# Mutating a minibinder against a Streptomyces acylphosphatase

The target is an acylphosphatase from Streptomyces, a member of an enzyme family that hydrolyzes acyl phosphates. The binder is a 79-residue minibinder with four helices.

Target sequence: MYRKRVIVSGAVQGVFFRDTCRATAAAQGVHGWVRNLPDSSVEAVFEGETGAVEQLVDWAHEGPPTAGVEHVEVYGEEPEGLDGFEIRETPPSGLSSDPSSGPPPGPDSAPLSGPQSGPPPGPSSAPPPDQDVPGASGGPSGP

Starting binder sequence: GLSRKQKIKLALKLFDIGSQYEYSPRFARPWYRIRARFFPGVKSNSYEAVLARVMKMSDKELEEAIRALERFERKVRAA

Predicted starting complex, target first:
Amino acid sequence: MYRKRVIVSGAVQGVFFRDTCRATAAAQGVHGWVRNLPDSSVEAVFEGETGAVEQLVDWAHEGPPTAGVEHVEVYGEEPEGLDGFEIRETPPSGLSSDPSSGPPPGPDSAPLSGPQSGPPPGPSSAPPPDQDVPGASGGPSGP
Amino acid sequence: GLSRKQKIKLALKLFDIGSQYEYSPRFARPWYRIRARFFPGVKSNSYEAVLARVMKMSDKELEEAIRALERFERKVRAA
């Protein structure tokens, strides 16, 4: 119904931002995802009921107690029907916050099950990226 | 060197960074070896659960955990 993207800057990686974000979103019934970006920021997408999404955006301005949030950029987007809230992989440098109109390939969708029961085996071995890296050289990650 | 409080903060930071690889096909297995050895019984990646475990470590265990986590971080950055 309502969708916001945030880019959170500051001392926001290595402070449990992503896990706290996932737990907070799940408690509010908000769907979406969160990930670290290579430039040390955190990117999140919140989708759901208008009031709940705004509460998540407000929360992102504070983050967990261990964070030092300095700035939050907020963007409105068209909802895509996300289900669940997940933590996603950091994208390769140079592609963060880029054009992905659809969700980036996410590892899974069940955040509140914890990190999977038992040691999660590596889910898929293939680097996902087969076809679509835009005309850049299909190089996976760079410095 | 680092005080115990500083080591605790460092271990927490390194754990959170490393946990982003728990579903990586390449790095999940070495990540879960570190969890099994230094974070047994910690079933979530919440700050409270990880902190509770780190607070129970002796100084020796904490130093060993930090070294393993740092080695992991170097391995993932080199890839």

The site centers on the target's Gly14–Val15–Phe16 loop and the adjoining helix, which carries Arg18 and Asp19. The target's Thr66 and Thr90 contribute from other loops.

Every structure and binding effect described here comes from computation rather than measurement. Each round mutates the best binder so far, called the incumbent, and compares the variant with it.

## Round 1: p.Ile17His + p.Gln20Glu + p.Leu69Phe

Q: In the binder's first helix, Ile17 rests against target Gly14 and Gln20 hydrogen-bonds to target Thr90. Leu69, in helix 4, makes no lasting target contact. Do these mutations strengthen the binder's hold?

A: Yes, predicted binding is much stronger, and all three are carried forward. In a new pose, His17 lies against target Gln13. Glu20 forms a salt bridge with target Arg18, packs against target Glu89 and hydrogen-bonds to target Thr90, including its backbone. Phe69 makes no steady contact. Placing a negative charge beside the arginine plausibly helps, although no single mutation can take the credit.

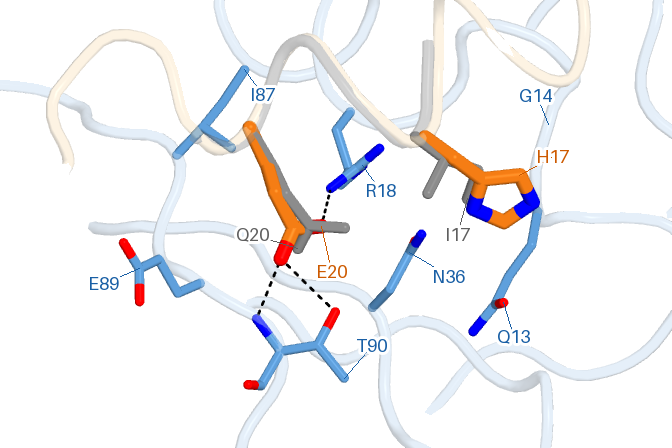
The p.Gln20Glu and p.Ile17His mutations near target Gln13, Arg18 and Thr90, with old side chains gray, new ones orange and target residues blue. In every panel, a dashed line is a polar contact in that particular model; a bond that most other predictions lack is treated as absent in the text.

## Round 2: p.Lys43Ser + p.Ala49Val

Q: Binder Lys43, in a loop, and Ala49, in helix 3, have no steady target contacts. What outcome would you anticipate from replacing them?

A: A predicted decline, so the incumbent stays. The pose shifts, but neither new residue engages the target, leaving the loss unexplained by contacts.

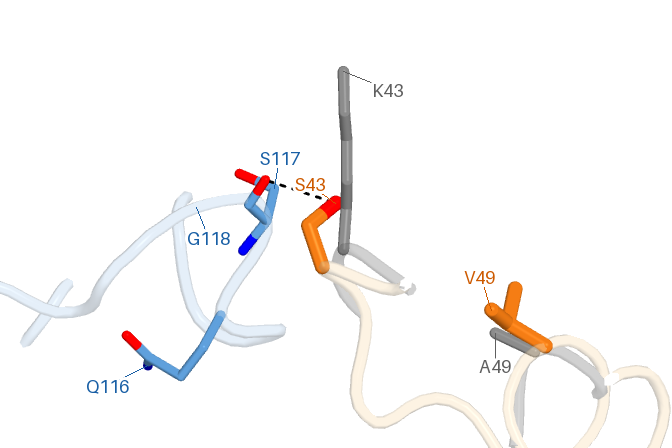
The p.Lys43Ser and p.Ala49Val mutations, with target Gln116, Ser117 and Gly118.

## Round 3: p.Phe15Tyr + p.Glu22Lys

Q: Binder Phe15, in helix 1, packs against target Phe16, while loop residue Glu22 has no regular partner on the target. You need a binder at least as good as the incumbent. Does this variant clear that bar?

A: No, it is predicted to fall far short, and no reliable bound arrangement emerges. Tyrosine's hydroxyl may be poorly accommodated in a hydrophobic contact, but the charge reversal at position 22 could also be responsible.

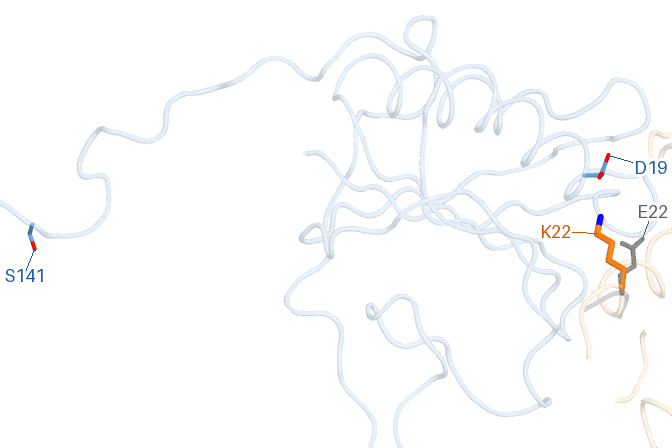
The p.Glu22Lys mutation, with target Asp19 and Ser141.

## Round 4: p.Lys43Tyr + p.Ser46His

Q: In the binder loop before helix 3, Lys43 has no steady target contact and Ser46 only grazes target Phe16 and Asp19. How does this variant bind compared with the incumbent?

A: Much more weakly, according to the prediction. His46 hydrogen-bonds to target Asp19, Tyr43 finds no partner, and the pose shifts. A larger residue at position 46 may crowd the edge of the interface, costing more than its hydrogen bond earns.

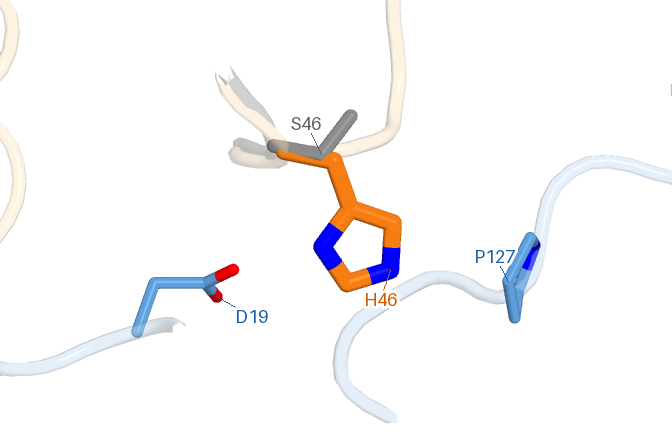
The p.Ser46His mutation, with target Asp19 and Pro127.

## Round 5: p.Lys43Arg + p.Leu51Arg

Q: Neither binder Lys43, in its loop, nor Leu51, in helix 3, consistently touches the target. You are deciding whether to order this variant. Does it bind better or worse than the incumbent?

A: Worse; predicted binding drops. The binder adopts another pose, with Arg43 against target Pro129 and Arg51 making no steady contact. That proline lies in a tail whose sequence suggests flexibility, so touching it may be worth little. Putting a charge in place of leucine could also disturb the binder's own packing.

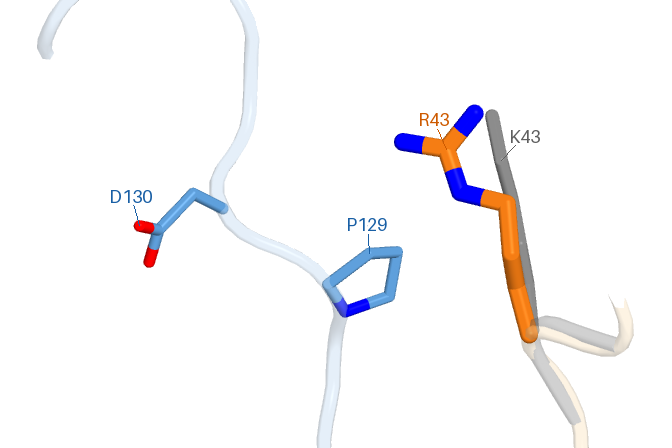
The p.Lys43Arg mutation, with target Pro129 and Asp130.

## Round 6: p.Glu22Pro + p.Lys43Gly + p.Asn45Tyr

Q: All three positions lie in binder loops. Asn45 brushes target Phe16 and Asp19, while Glu22 and Lys43 lack stable target contacts. Do these mutations tighten binding?

A: No, predicted binding gets far weaker, and the variant cannot be placed on the target with confidence. Proline restricts a backbone, glycine loosens it and tyrosine adds bulk, so any of them might reshape a loop.

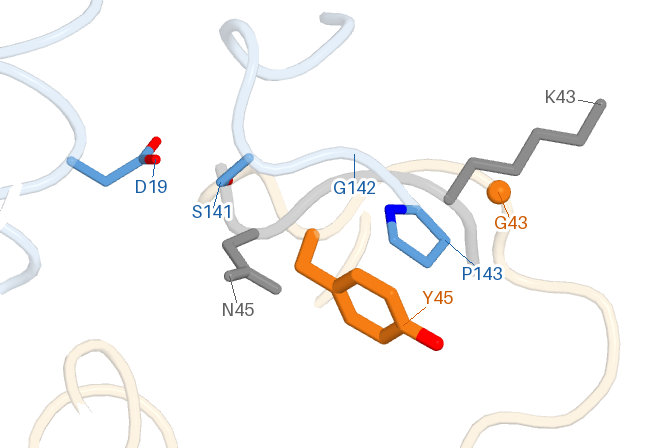
The p.Asn45Tyr and p.Lys43Gly mutations, with target Asp19 and Ser141 to Pro143.

## Round 7: p.Ala11Leu + p.Tyr32Arg

Q: In the incumbent, Ala11 in helix 1 and Tyr32 in helix 2 make no sustained contact with the target. What would you expect from changing both?

A: A predicted improvement, and this variant becomes the incumbent. Neither new side chain engages the target, but the pose shifts and binder Glu20 now also packs against target Thr90. The benefit is probably indirect, perhaps from a change in how the binder's helices sit together.

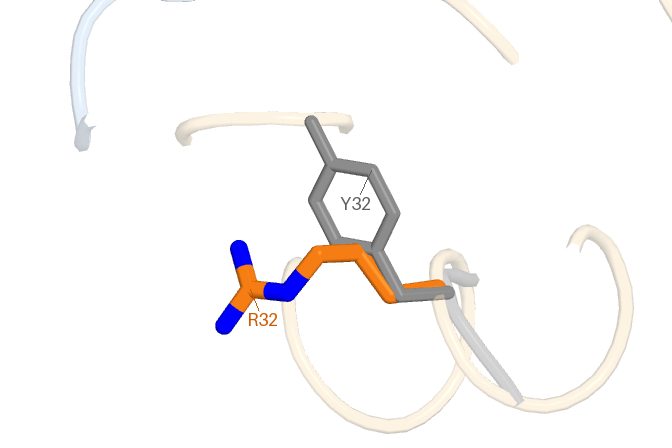
The p.Tyr32Arg mutation, with no target residue close enough to be drawn.

## Round 8: p.Asn45Arg + p.Leu51Phe

Q: Binder loop residue Asn45 lightly touches target Phe16 and Asp19, and Leu51 in helix 3 has no steady target partner. Does this variant at least match the incumbent?

A: No, its predicted binding is far poorer. Arg45 forms a salt bridge with target Asp19 but also approaches the like charge of target Arg22. Phe51 adds no contact. As the pose shifts, binder His17 loses its packing against target Gln13, and binder Glu20 loses its packing against target Thr90. Repulsion and displacement may together outweigh the new salt bridge.

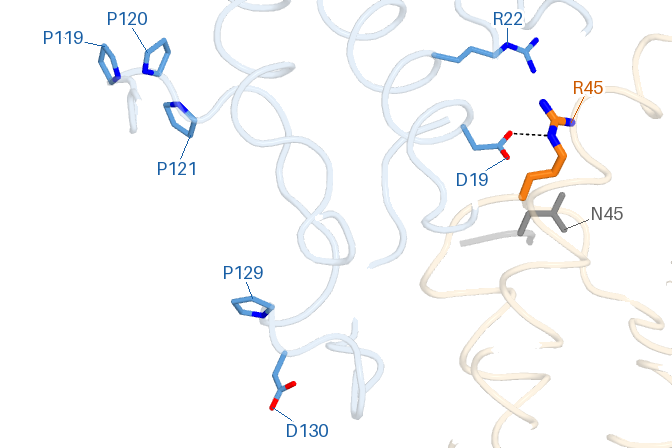
The p.Asn45Arg mutation, with target Asp19 and Arg22.

## Round 9: p.Glu20Gln + p.Val54Leu

Q: Binder Glu20 pairs with target Arg18, packs against target Glu89 and Thr90, and hydrogen-bonds to that threonine. Val54, in helix 3, has no lasting target contact. How does the variant's binding compare with the incumbent's?

A: It is modelled as much weaker. In a different pose, Gln20 keeps the hydrogen bonds but loses the salt bridge and packing, and Leu54 makes no steady contact. Glutamine has nearly glutamate's shape without its charge, so this result and round 1 both suggest that the charge matters, although neither isolates it.

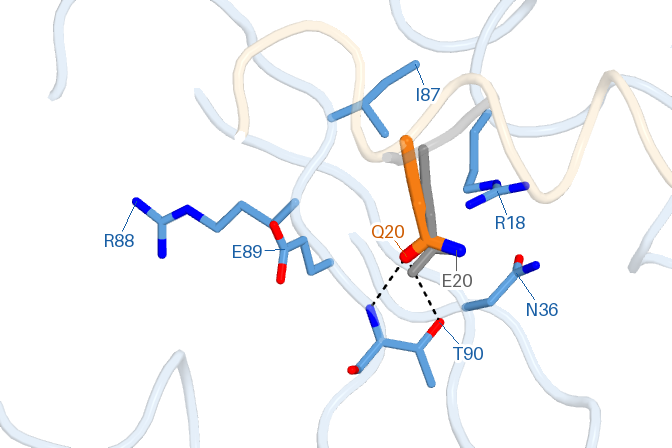
The p.Glu20Gln mutation, with target Arg18, Glu89 and Thr90.

## Round 10: p.Glu20Pro + p.Ala49Gln

Q: Binder Glu20 links helix 1 to target Arg18, Glu89 and Thr90, whereas Ala49 in helix 3 has no regular target contact. Would you be ordering a better or a worse binder?

A: Far worse, by prediction, and no dependable pose is found. Proline can neither form a salt bridge nor offer side-chain hydrogen bonds, and it tends to break helices. It is the likelier cause, though Gln49 may contribute.

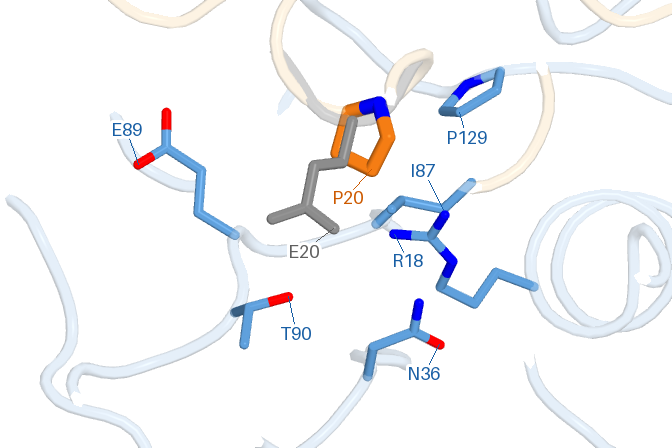
The p.Glu20Pro mutation, with target Arg18, Glu89 and Thr90.

## Round 11: p.Pro30Glu + p.Glu73Arg

Q: Binder Pro30 sits in helix 2 and Glu73 in helix 4, both without steady target contacts. Do these mutations strengthen the binder's grip?

A: Yes, predicted binding improves, and both are carried into the new incumbent. The pose changes, yet neither new residue engages the target, so contacts do not explain the gain. Removing a proline might steady helix 2.

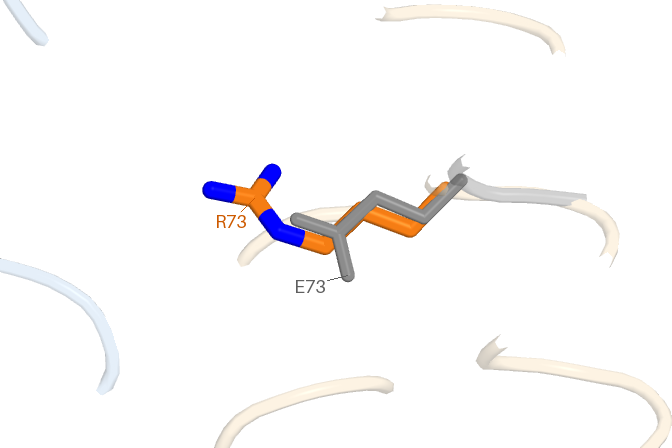
The p.Glu73Arg mutation, with no target residue near enough to be shown.

## Round 12: p.Asp16Lys + p.Ser24Thr

Q: Binder Asp16, in helix 1, hydrogen-bonds to the backbone of target Gly14, Val15 and Phe16 and packs against that loop. It also has a salt bridge and a backbone hydrogen bond with target Arg18. Binder loop residue Ser24 hydrogen-bonds to target Glu89. What outcome would you anticipate?

A: A steep predicted decline, with no trustworthy pose. A loop that offers backbone NH groups beside an arginine suits a small anion. Lysine is long, positive and unable to accept those hydrogen bonds, making it the main suspect.

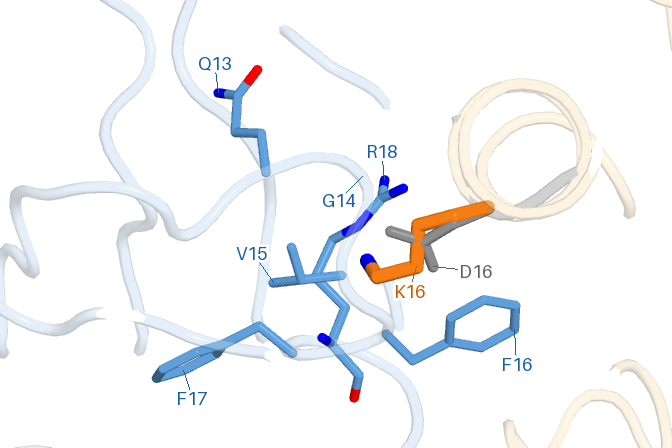
The p.Asp16Lys mutation, with target Gln13 to Arg18.

## Round 13: p.Pro25Ser + p.Arg77Tyr

Q: Binder Pro25, in the loop after helix 1, and Arg77, in helix 4, have no persistent target contacts. Is this variant at least as good as the incumbent?

A: No, it is predicted to fall short. The pose shifts without either new residue finding a partner, so the cause is unclear. Proline's rigidity may help position the neighboring Ser24 of the binder.

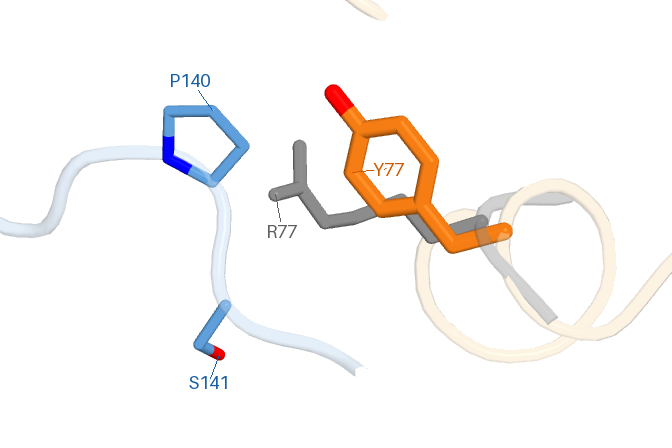
The p.Arg77Tyr mutation, with target Pro140 and Ser141.

## Round 14: p.Leu12Phe + p.Pro25Asp + p.Ala79Leu

Q: Binder Leu12, in helix 1, rests against target Phe16. Loop residue Pro25 and terminal Ala79 make no steady target contact. How does this variant bind relative to the incumbent?

A: Far more weakly in the model. Phe12 still meets target Phe16, and Asp25 and Leu79 gain no contacts. The pose shifts, and binder Tyr21 loses its packing against target Glu89. The larger ring may displace helix 1, or losing Pro25 may again unsettle the loop.

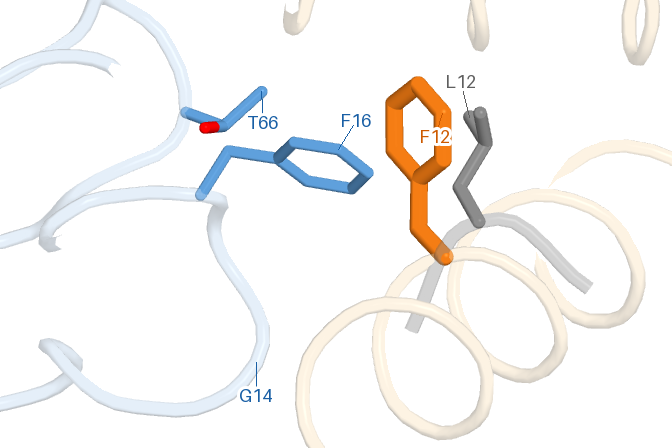
The p.Leu12Phe mutation, with target Gly14, Phe16 and Thr66.

## Round 15: p.Ser24Thr + p.Asn45His

Q: In the binder's loops, Ser24 hydrogen-bonds to target Glu89, and Asn45 skims target Phe16 and Asp19. Before ordering this variant, should you expect better or worse binding?

A: Worse; computed binding drops. Thr24 keeps the hydrogen bond and His45 keeps the same glancing contacts, though the pose shifts. The contacts offer no explanation. Thr24 also appears in round 12, so the complete loss of a reliable pose there more likely reflects Lys16.

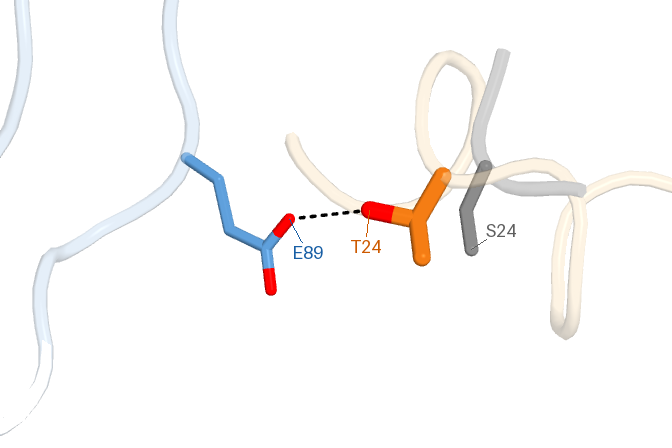
The p.Ser24Thr mutation, with target Glu89.

## Round 16: p.Glu20Asp + p.Tyr47Leu

Q: Binder Glu20 engages target Arg18, Glu89 and Thr90, and Tyr47 in helix 3 packs against target Phe16 and Thr66. Do these mutations strengthen binding?

A: No, predicted binding weakens greatly, although Leu47 retains tyrosine's partners. Asp20 keeps the salt bridge and a hydrogen bond to target Thr90, but loses the packing and the bond to that residue's backbone. The pose shifts, and binder Tyr21 and Ser24 both let go of target Glu89. Aspartate, one methylene shorter, may lack the necessary reach.

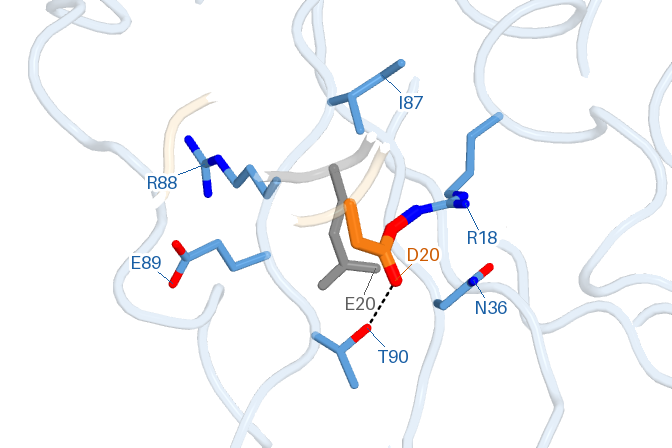
The p.Glu20Asp mutation, with target Arg18, Glu89 and Thr90.

## Round 17: p.Glu20Asp + p.Arg26Gln

Q: Binder Glu20 spans target Arg18, Glu89 and Thr90, while loop residue Arg26 has no stable target contact. What would you anticipate with Tyr47 left in place this time?

A: Another large predicted decline. Asp20 retains only the salt bridge, and Gln26 adds no contact. In the shifted pose, binder Ser24 loses its hydrogen bond to target Glu89, and binder Ser46 loses its backbone hydrogen bond to target Asp19. Aspartate fares badly with different companion mutations, suggesting that charge alone is insufficient here.

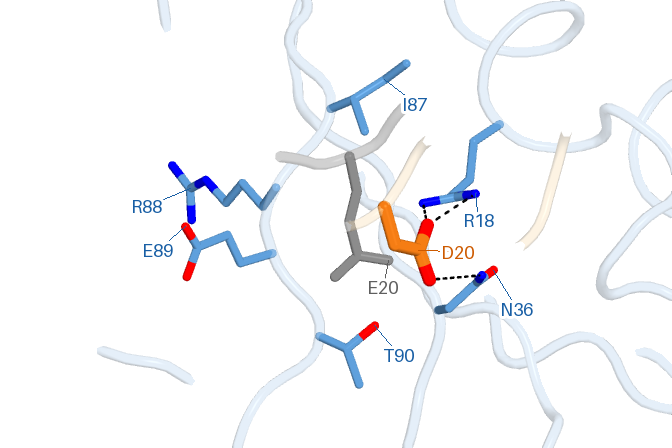
The p.Glu20Asp mutation, with target Arg18, Ile87 and Thr90.

## Round 18: p.Glu20Tyr + p.Phe27Gln

Q: Binder Glu20 holds target Arg18 through its charge and also contacts target Glu89 and Thr90. Loop residue Phe27 has no steady target partner. Does this variant meet the incumbent's standard?

A: No, the prediction puts it far below. In a different pose, Tyr20 packs against target Arg18, Asp19 and Ile87, hydrogen-bonds to that aspartate and forms a backbone-to-backbone hydrogen bond with target Thr90. These contacts apparently cannot replace the glutamate's. Gln27 gains no target contact, and losing its ring may also weaken the binder's fold.

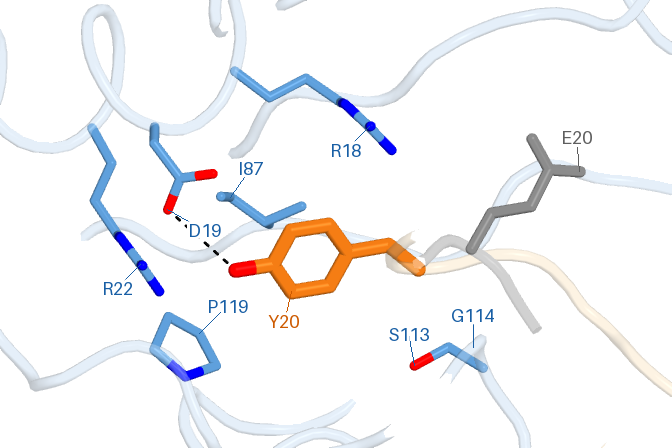
The p.Glu20Tyr mutation, with target Arg18, Asp19 and Ile87.

## Round 19: p.Asp16Gly + p.Tyr47Phe + p.Arg77Thr

Q: Binder Asp16 grips the backbone of target Gly14 to Phe16 and pairs with target Arg18. Binder Tyr47 lies against target Phe16 and Thr66, while Arg77 in helix 4 has no lasting target contact. How does the variant compare with the incumbent?

A: It is predicted to bind much more weakly, in a different pose. Gly16 merely brushes the loop, and Thr77 makes no steady contact. Phe47 keeps tyrosine's partners, adds target Pro64 and Pro65, and forms a backbone hydrogen bond with target Thr20. As in round 12, removing the aspartate is the likeliest cause, and extra packing elsewhere does not appear to compensate.

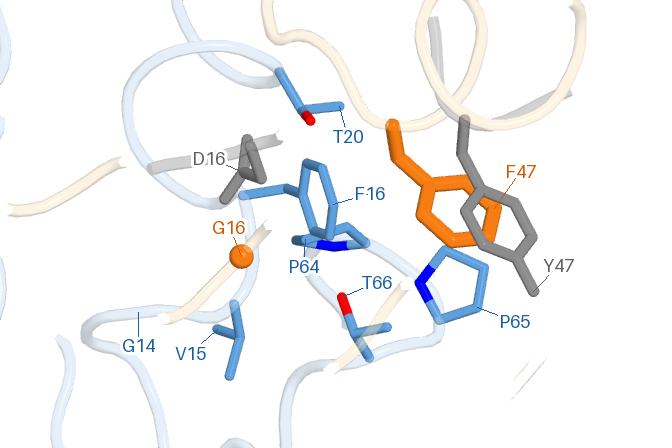
The p.Asp16Gly and p.Tyr47Phe mutations, with target Gly14 to Phe16 and Pro64 to Thr66.

## The final design and what the target wants

The best design overall is the round 11 variant, which combines p.Ala11Leu + p.Ile17His + p.Gln20Glu + p.Pro30Glu + p.Tyr32Arg + p.Leu69Phe + p.Glu73Arg. It is predicted to bind far better than the starting design, with a confidently modelled interface.

Final binder sequence: GLSRKQKIKLLLKLFDHGSEYEYSPRFAREWRRIRARFFPGVKSNSYEAVLARVMKMSDKELEEAIRAFERFRRKVRAA

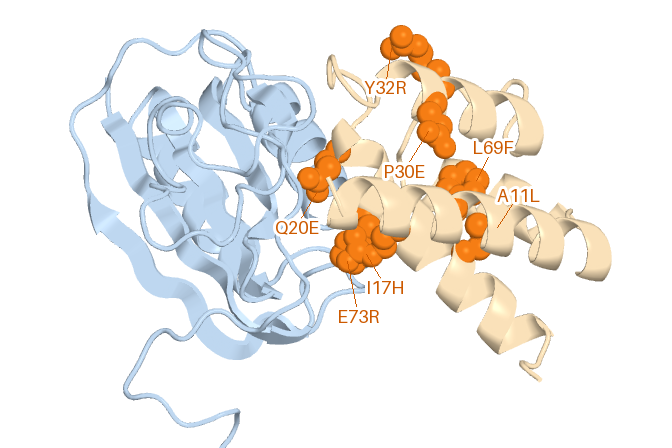
The whole final complex, with the target pale blue, the binder pale orange and side chains that differ from the start as orange spheres.

Because mutations come in groups, the preferences at individual positions are inferences. The predictions chiefly favor two acidic residues on the binder's first helix. Asp16 places a short carboxylate against the backbone of target Gly14 to Phe16 and pairs with target Arg18. Glu20 has both the charge to pair with that arginine and the length to reach target Glu89 and Thr90.

The favored design also surrounds target Phe16 with hydrophobic side chains from binder Leu12, Phe15, Tyr47 and Val50. At the margins, binder Lys13 and His17 lie against the target's Gln13–Gly14 stretch, binder Tyr21 and Ser24 meet target Glu89, and the backbone of binder Ser46 hydrogen-bonds to target Asp19. Changes away from the interface can improve predicted binding too, probably indirectly.

The predictions argue against removing either acid, shortening Glu20, or putting larger residues at binder positions 45 and 46, especially an arginine that approaches target Arg22. Variants that alter the residues around target Phe16, or replace binder Glu22, Ser24, Pro25 or Lys43, also fare worse. Above all, the predictions favor preserving the fit of Asp16 and Glu20 over adding a contact elsewhere.